Designing an antibody Fv against a Parvimonas DUF5301 protein

The surface this antibody covers on the DUF5301 domain-containing protein of Parvimonas is built mostly from strands, with loops and a helix alongside. It mixes hydrophobic side chains with acidic and basic ones.

Target: MKNFKKYLVLLFCLTLLSACGRDKIVLPKPADLDYIKVVRVMNKIDEKEILKIENQEEIKNFVDEISGATKTKDESIQDEPVNVDMYFKVEFYHKVSKDNPSKLYIYKTKKYTEKEYIYFEQPYRGIFKKNLNDLKFIKGLQ

Starting design: VH: QVQLVQSGAEVKKPGSSVKVSCKASGYASPFYSINWVRQAPGQGLEWMGEILPHSGGTYYNEKFKAKATITADKSTSTAYMELSSLRSEDTAVYYCAREDFPLDYITYYWGQGTTVTVSS VL: DIQMTQSPSSLSASVGDRVTITCRASQDVGHSVNWYQQKPGKAPKLLIYYADKLQSGVPSRFSGSGSGTDFTFTISSLQPEDIATYFCQQESRNSTTFGGGTKVEIK

Predicted complex (target, then binder):
Amino acid sequence: MKNFKKYLVLLFCLTLLSACGRDKIVLPKPADLDYIKVVRVMNKIDEKEILKIENQEEIKNFVDEISGATKTKDESIQDEPVNVDMYFKVEFYHKVSKDNPSKLYIYKTKKYTEKEYIYFEQPYRGIFKKNLNDLKFIKGLQ
Amino acid sequence: QVQLVQSGAEVKKPGSSVKVSCKASGYASPFYSINWVRQAPGQGLEWMGEILPHSGGTYYNEKFKAKATITADKSTSTAYMELSSLRSEDTAVYYCAREDFPLDYITYYWGQGTTVTVSS
Amino acid sequence: DIQMTQSPSSLSASVGDRVTITCRASQDVGHSVNWYQQKPGKAPKLLIYYADKLQSGVPSRFSGSGSGTDFTFTISSLQPEDIATYFCQQESRNSTTFGGGTKVEIK
């Protein structure tokens, strides 16, 4: 009887956790980051590091600006964006695990009729969008 | 609109050096590179190298690696190229060109050019 | 490093003619080819970027095509103001190489 109630509470908490946060992008905490690199990628093979962000306030501003991006219906099923000529590869270098940056891809696409959106892809996690007018720092990349 | 203004023409003797400046003004993306391109009289364009002020990276054409030193000062929005051990064949117009990195297109802004004449 | 072979080195055509200029890269550069117009005493002006994309404010008679190693620049109907030298440029692998240029004149 006591164990049954414990398992019911645990199951209920698991269902709440699985439903929570699905609509919004989940990003590294700024305080856990050592620095951010932004790399322009063209032709899938031409990479140029265009920015390195080491200042903690700038790191926070960058992460906060992407926060609130909402999930699209599309899935990310590959390591890198497909059918996109030019994109930014964002590498989040963590203070604890410096050799394994987490990655985010930023691009525009003609796939959607909505011209005012910027897309954010986390490999194997999802494709998210945010209105261009809600972006300050990333708007300067246009 | 971004505008690039280069320093004035220079007349130099062989063996000397020259430092050309390239100052950006107007609204601009914070993510860009500054390229240096030379054009000898009656000749085509030669890329010399570039600097990315916000990442600190430099890339040089191997031909010019010993001739040119490219630097930038972010606080004044100015890029520099210093040419050393000048020879008569270094007589050329030297352009700076700014490449901005927008998501879905490429854009270039060019300075007016700086004529460097090396003669005795 | 990557070489860009541009041809012809010069050409003459009549107003209204179609003009075609080619560039060949020594290595695969994908779509990373731009086309410039340069008039005497002036800095180059970007016309076409990423092989086939028209720069803002550039007349639609200018176009580009190609990918990989072979690239073509076209003026569909030559105008008197198009007298200039035209250059291709590759910008792959953190390097930039210009073609030798094509001087375009009116007959």

Every interface here is modelled, and every effect on binding is computed from those models, not measured. Numbering is sequential along each chain. Binder residues are marked VH or VL, and unmarked residues belong to the target.

At the start, VH F31, VH L52 and VH F101 gather around target I50, while VH L103 lies against F88, I106, K108 and I118. VL contributes hydrogen bonds to N43 and D46. Each mutant is made from the best design so far and compared with it, and only improvements carry forward.

Is VH F31->Y + VH S55->R + VH Y105->V + VL V29->L a gain or a loss for binding, in your view?

Prediction: seemingly a loss. In CDR-H1, VH Y31 keeps L51 and reaches L141 but gives up I50. VH R55 trades a hydrogen bond to the E49 backbone for a salt bridge, and neighbouring VH H54 leaves L51. An added hydroxyl may suit this hydrophobic patch poorly, though the other changes could equally be responsible.

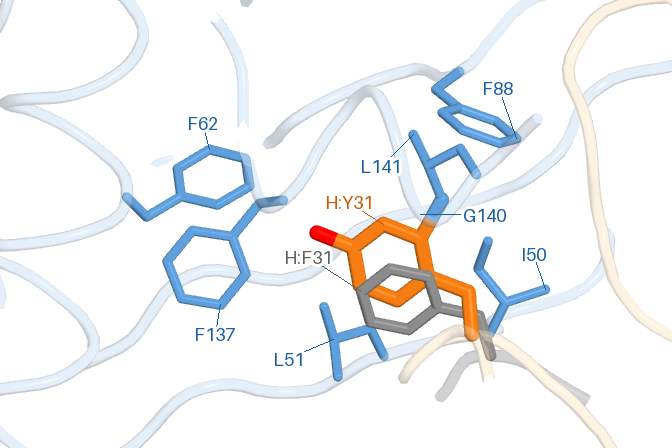
VH F31->Y near target I50, L51 and L141, with the old side chain gray, the new one orange and target residues blue. Dashes in these pictures mark polar contacts in a single prediction; the text goes by what most predictions agree on, which may be fewer bonds.

If VH Y27->F + VL S32->Q + VL R93->S were adopted, would it be worth keeping?

Prediction: no, binding declines. In CDR-L1, VL S32 hydrogen-bonds to both N43 and D46, whereas the longer glutamine keeps only the D46 bond and rests on M42. VL S93 adds bonds to D46 and the E47 backbone, but VL S92 loses its own to D46. The new polar network apparently does not repay what is lost.

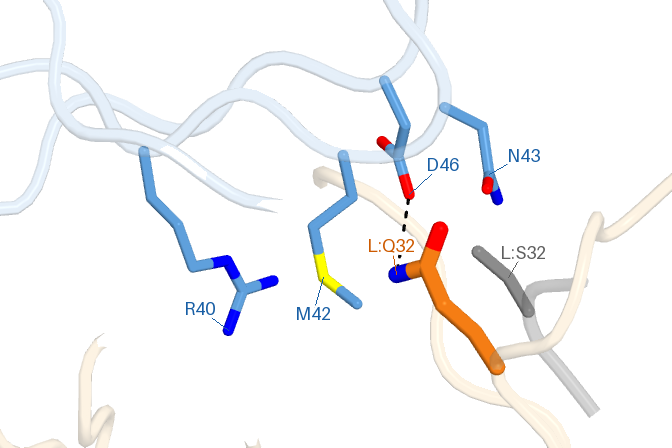
VL S32->Q beside target M42, N43 and D46.

After VL S92->H + VL R93->H, how well does this antibody bind?

Prediction: probably about as well as before. In CDR-L3, VL H92 still hydrogen-bonds to D46 and now leans on I45, while VL H93 loses the backbone bond to D46. These effects may cancel.

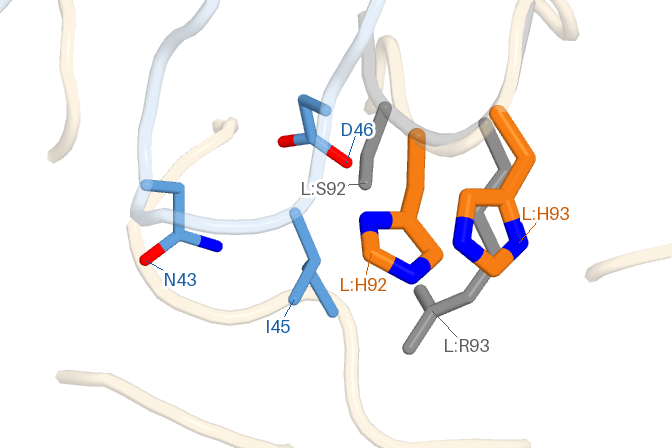
VL S92->H + VL R93->H with target N43, I45 and D46.

Is VH S29->L + VH F31->G + VH L52->G + VL S92->D expected to enhance or reduce affinity?

Prediction: expected to reduce it sharply. No reliable bound arrangement emerges, so the new contacts are unknown. The glycines remove two side chains that cover I50, and the aspartate would put a negative charge beside D46. Either could plausibly hurt.

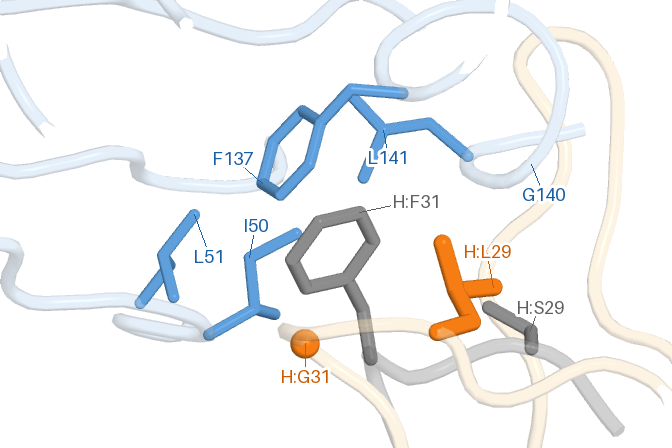
VH F31->G + VH S29->L with target I50, L51 and G140.

Gain, loss or no change from VH F31->V + VH Y105->I + VH I106->M + VL S92->D?

Prediction: a large loss. Again the complex cannot be placed with confidence. This mutant and the previous one both shrink VH F31 and introduce VL D92, which casts suspicion on both changes without separating them.

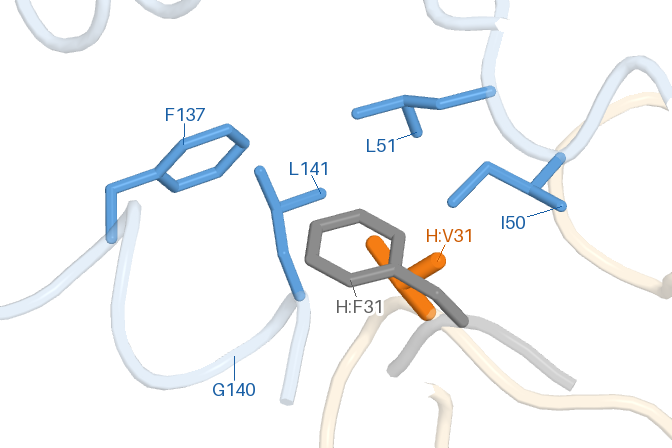
VH F31->V with target I50, L51, F137 and L141.

Would you call VH L52->V + VH G57->K + VH Y105->E a gain or a loss for binding?

Prediction: seemingly a gain. In CDR-H2, the smaller VH V52 still covers K48 and I50, and VH K57 reaches E49, where glycine makes no lasting contact. VH E105, like the tyrosine, only grazes M86. Elsewhere, VL N94 gains hydrogen bonds to K48 and the E47 backbone. Lysine beside an acid is a plausible benefit, though it is not tested alone. All three changes carry forward.

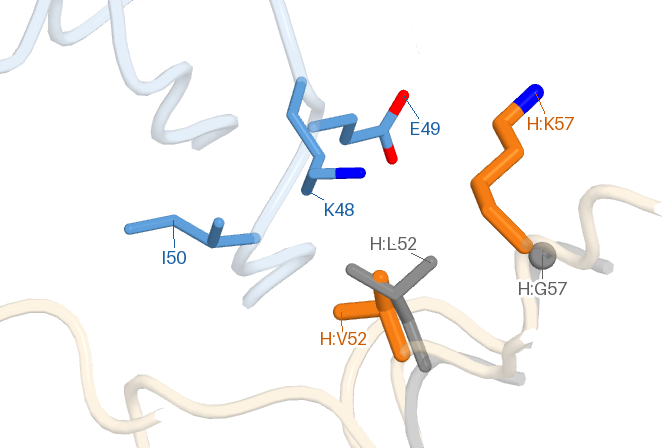
VH L52->V + VH G57->K along target K48, E49 and I50.

If VL G30->Y were adopted, would it be worth keeping?

Prediction: yes, binding improves. Glycine at this CDR-L1 position scarcely meets N43, whereas tyrosine lies against both N43 and I45. The ring probably helps by burying surface that glycine leaves open. VH S55 also gains packing on I50 and L51, although VH H54 loses some contact with K52 and I53. The tyrosine is kept.

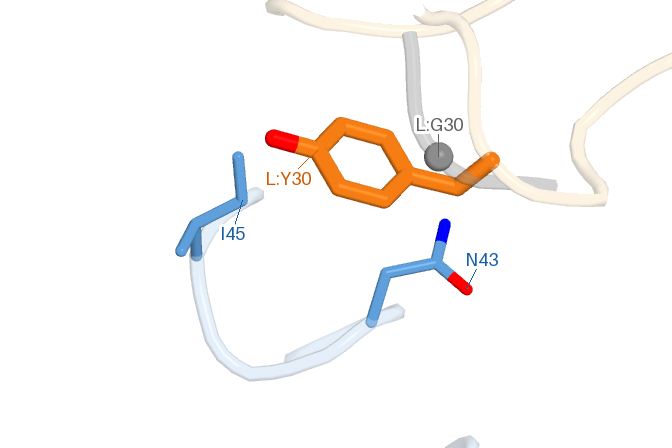
VL G30->Y beside target N43 and I45.

After VL S32->I, how well does the antibody bind?

Prediction: probably much as before. Isoleucine exchanges the serine's hydrogen bond to N43 for hydrophobic contact with M42, and VL Y50 loses its N43 bond and D85 packing. It looks like an even trade.

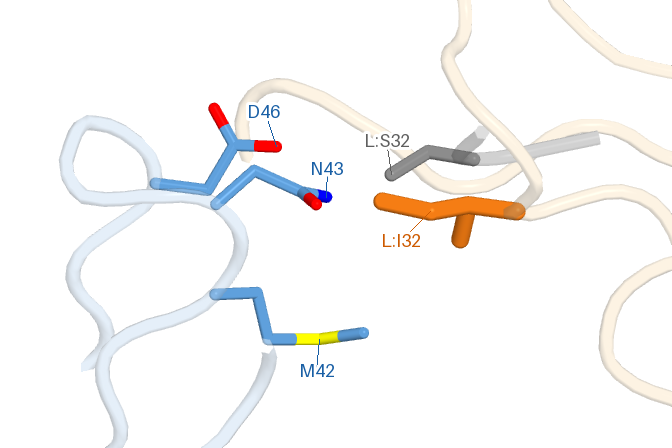
VL S32->I with target M42, N43 and D46.

Is VH H54->N + VH S55->A expected to be affinity-enhancing or affinity-reducing?

Prediction: expected to be neither. VH N54 preserves the L51 contact and the bond between its backbone and that of K52. VH A55 still sits against E49, I50 and L51 but cannot hydrogen-bond through its side chain, which suggests the serine hydroxyl is dispensable.

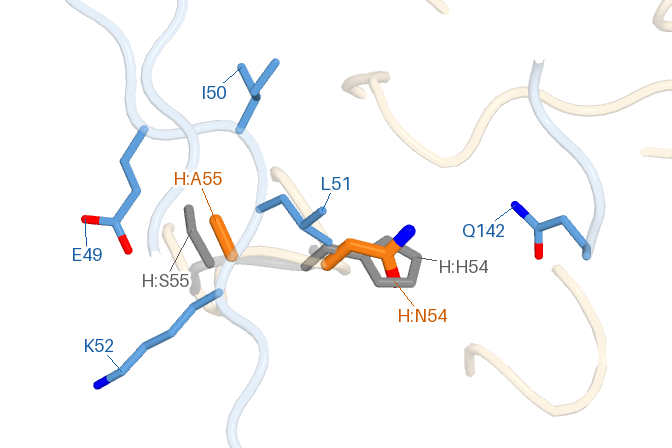
VH H54->N + VH S55->A along target E49, I50, L51 and K52.

Gain, loss or no change from VH Y27->D + VH H54->V + VH F101->L?

Prediction: a large loss. VH D27 lets go of G140, and VH V54 loses the K52 backbone bond and most contact with L51. In CDR-H3, VH L101 keeps I50 but meets K48 in place of R40. Loosening several sites together may explain the size of the drop.

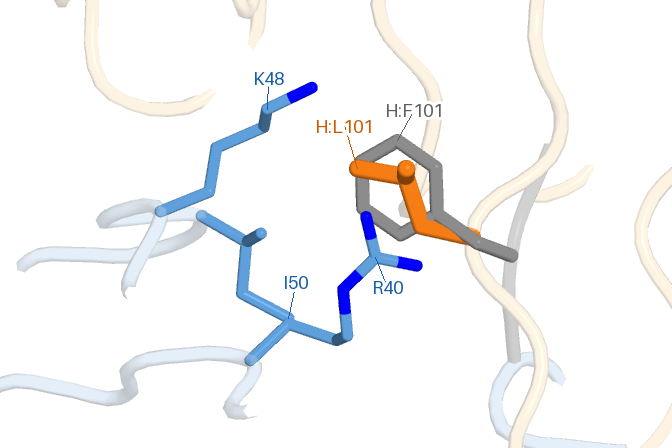
VH F101->L among target R40, K48 and I50.

Do you see VH F101->I + VH P102->S + VH D104->K as a gain or a loss for binding?

Prediction: seemingly a loss. VH I101 retains R40 and I50 and adds F88, while VH S102, like the proline, touches only lightly. VH K104 abandons the contact aspartate makes with K108. Repulsion between the lysines is one possible cause, and removal of the aromatic ring is another.

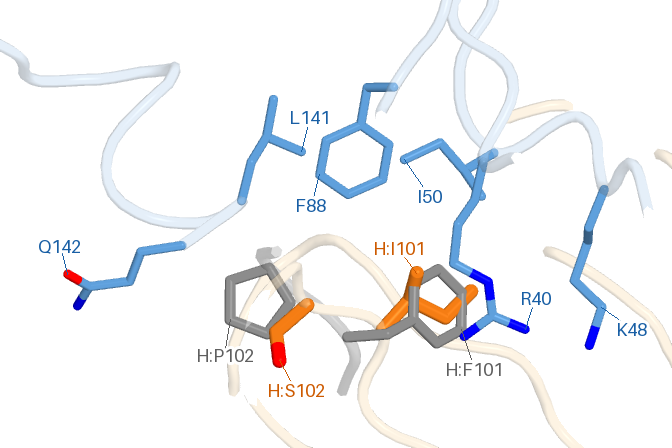
VH F101->I + VH P102->S with target R40, I50, F88 and Q142.

If VH E99->R + VH P102->R were adopted, would it be worth keeping?

Prediction: yes, binding improves. Where proline only brushes F88 and I138, VH R102 settles against Q142, the last residue of the target sequence. Adjacent VH L103 gains packing and a backbone hydrogen bond with L141, perhaps because removing proline lets CDR-H3 adjust. VH R99 replaces a marginal contact with a positive charge near R40, which does not explain a gain. Both changes carry forward.

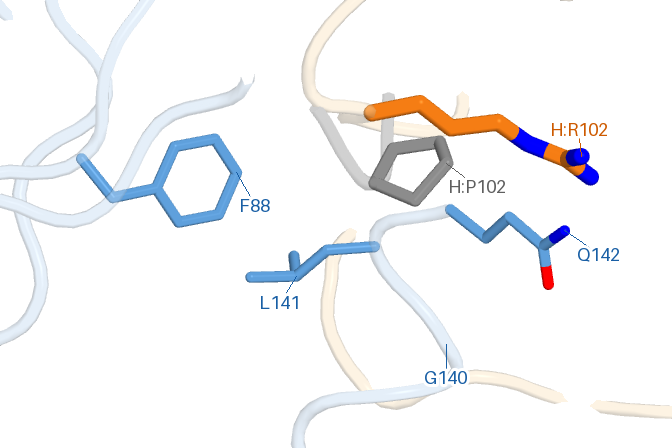
VH P102->R near target F88, L141 and Q142.

After VL H31->Y + VL N94->R, how well does the antibody bind?

Prediction: probably less well than before. Either ring at VL position 31 hardly reaches N43. VL R94 keeps the bond to the E47 backbone and adds one to D46, but loses asparagine's bond to K48. A neutral amide probably suits that lysine better than another positive charge does.

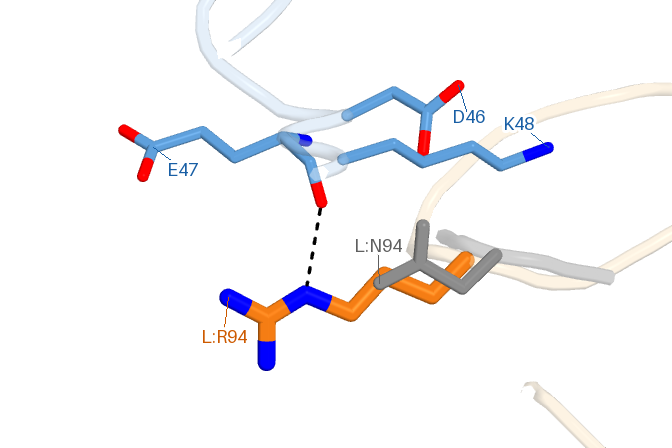
VL N94->R beside target D46, E47 and K48.

Is VH S29->I + VH F31->I + VH S55->Y + VL R93->I expected to enhance or reduce affinity?

Prediction: expected to reduce it greatly. VH I29 gains packing on G140, and VH Y55 spreads to K37 and K52. However, VH I31 misses F88, VL I93 swaps its D46 backbone bond for packing, and VH L103 comes away from I118 and L141. Extra contact elsewhere apparently cannot compensate for disturbed hydrophobic anchors.

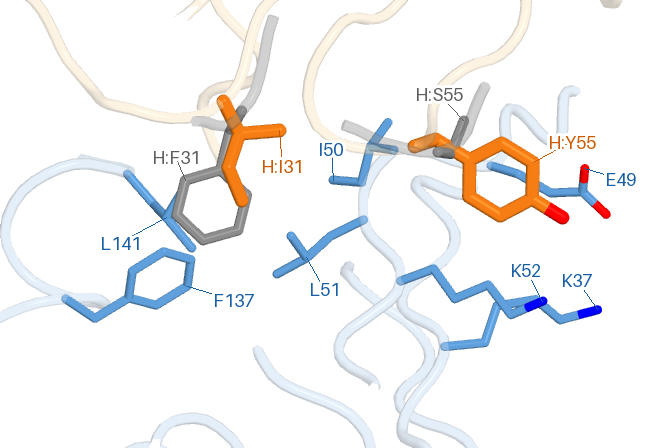
VH S55->Y + VH F31->I with target K37, E49, I50, L51 and F137.

Gain, loss or no change from VH H54->N?

Prediction: no change. Asparagine, like histidine, rests on L51 and pairs its backbone with that of K52. Because this bond uses main-chain atoms, the ring seems unnecessary.

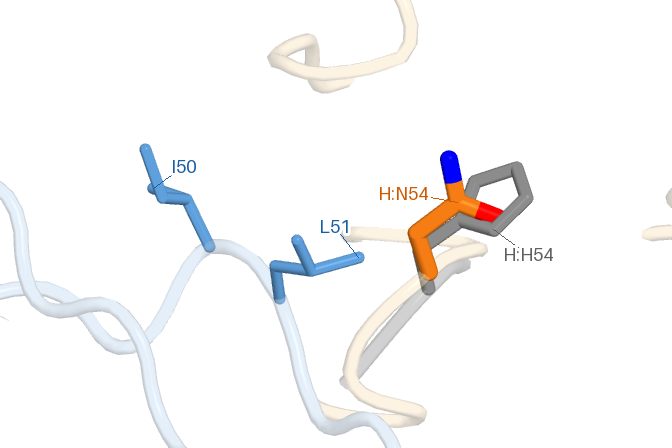
VH H54->N near target I50 and L51.

Would you judge VL S92->F a gain or a loss for binding?

Prediction: seemingly a wash. Serine by now only skims D46, while phenylalanine covers I45 and D46. Meanwhile VH K57 loses its packing on E49, which may offset the added contact.

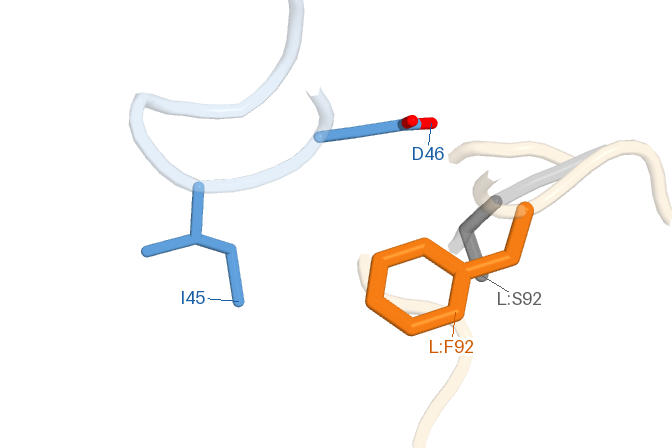
VL S92->F beside target I45 and D46.

If VH S55->A + VH D104->N + VL S92->F + VL R93->N were adopted, would it be worth keeping?

Prediction: yes, binding improves. VH A55 keeps its packing without the E49 hydrogen bond, and VH N104 stays against K108 without the salt bridge. VL F92 covers I45 and D46, VL N93 retains the backbone bond to D46, and VL H31 gains one to N43. The alanine and phenylalanine each appear earlier in neutral mutants, so the benefit may lie in the asparagines or the combination; the contacts do not settle it. All four are kept.

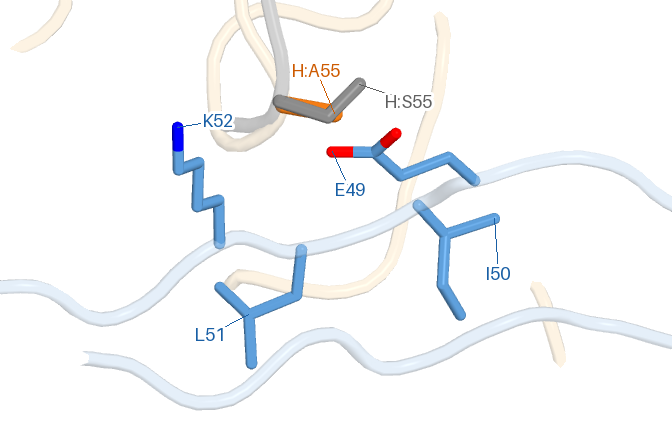
VH S55->A along target E49, I50, L51 and K52.

This last mutant is the best overall, with a confidently modelled interface and far better predicted binding than the start. It carries VH L52->V + VH S55->A + VH G57->K + VH E99->R + VH P102->R + VH D104->N + VH Y105->E + VL G30->Y + VL S92->F + VL R93->N.

Final design: VH: QVQLVQSGAEVKKPGSSVKVSCKASGYASPFYSINWVRQAPGQGLEWMGEIVPHAGKTYYNEKFKAKATITADKSTSTAYMELSSLRSEDTAVYYCARRDFRLNEITYYWGQGTTVTVSS VL: DIQMTQSPSSLSASVGDRVTITCRASQDVYHSVNWYQQKPGKAPKLLIYYADKLQSGVPSRFSGSGSGTDFTFTISSLQPEDIATYFCQQEFNNSTTFGGGTKVEIK

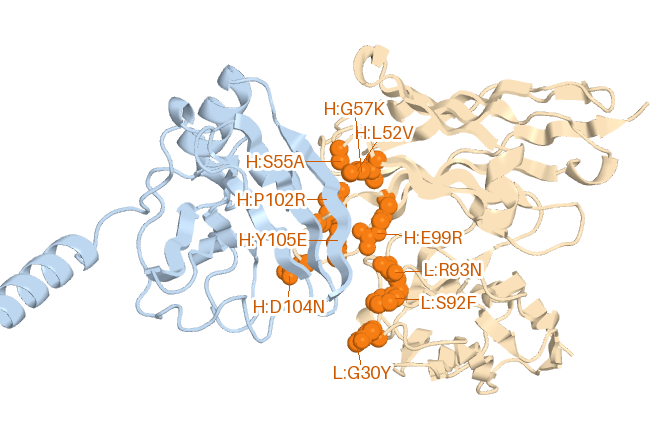
The whole final complex, with the target pale blue, the binder pale orange and side chains that differ from the start as orange spheres.

Against this target, the predictions favor a hydrophobic centre: VH F31 between I50, L51 and the helix, VH F101 against R40, I50 and F88, and VH L103 across F88, I106, I118 and L141. Around it they favor a ring at VL position 30 over N43 and I45, the only gain traced to a single change. Long basic side chains at VH positions 57 and 102, reaching E49 and Q142, accompany other gains. Target K48 is partnered by acidic VH E50 and neutral VL N94. VH position 54 accepts histidine or asparagine, VH position 55 does best small, and VL position 92 tolerates a ring.

The predictions disfavor mutants that replace either VH phenylalanine, enlarge VH position 55, put aspartate at VL position 92 beside D46, or put a positive charge at VH position 104 or VL position 94 beside target lysines. Each of these warnings comes from changes made in combination, so each remains an inference.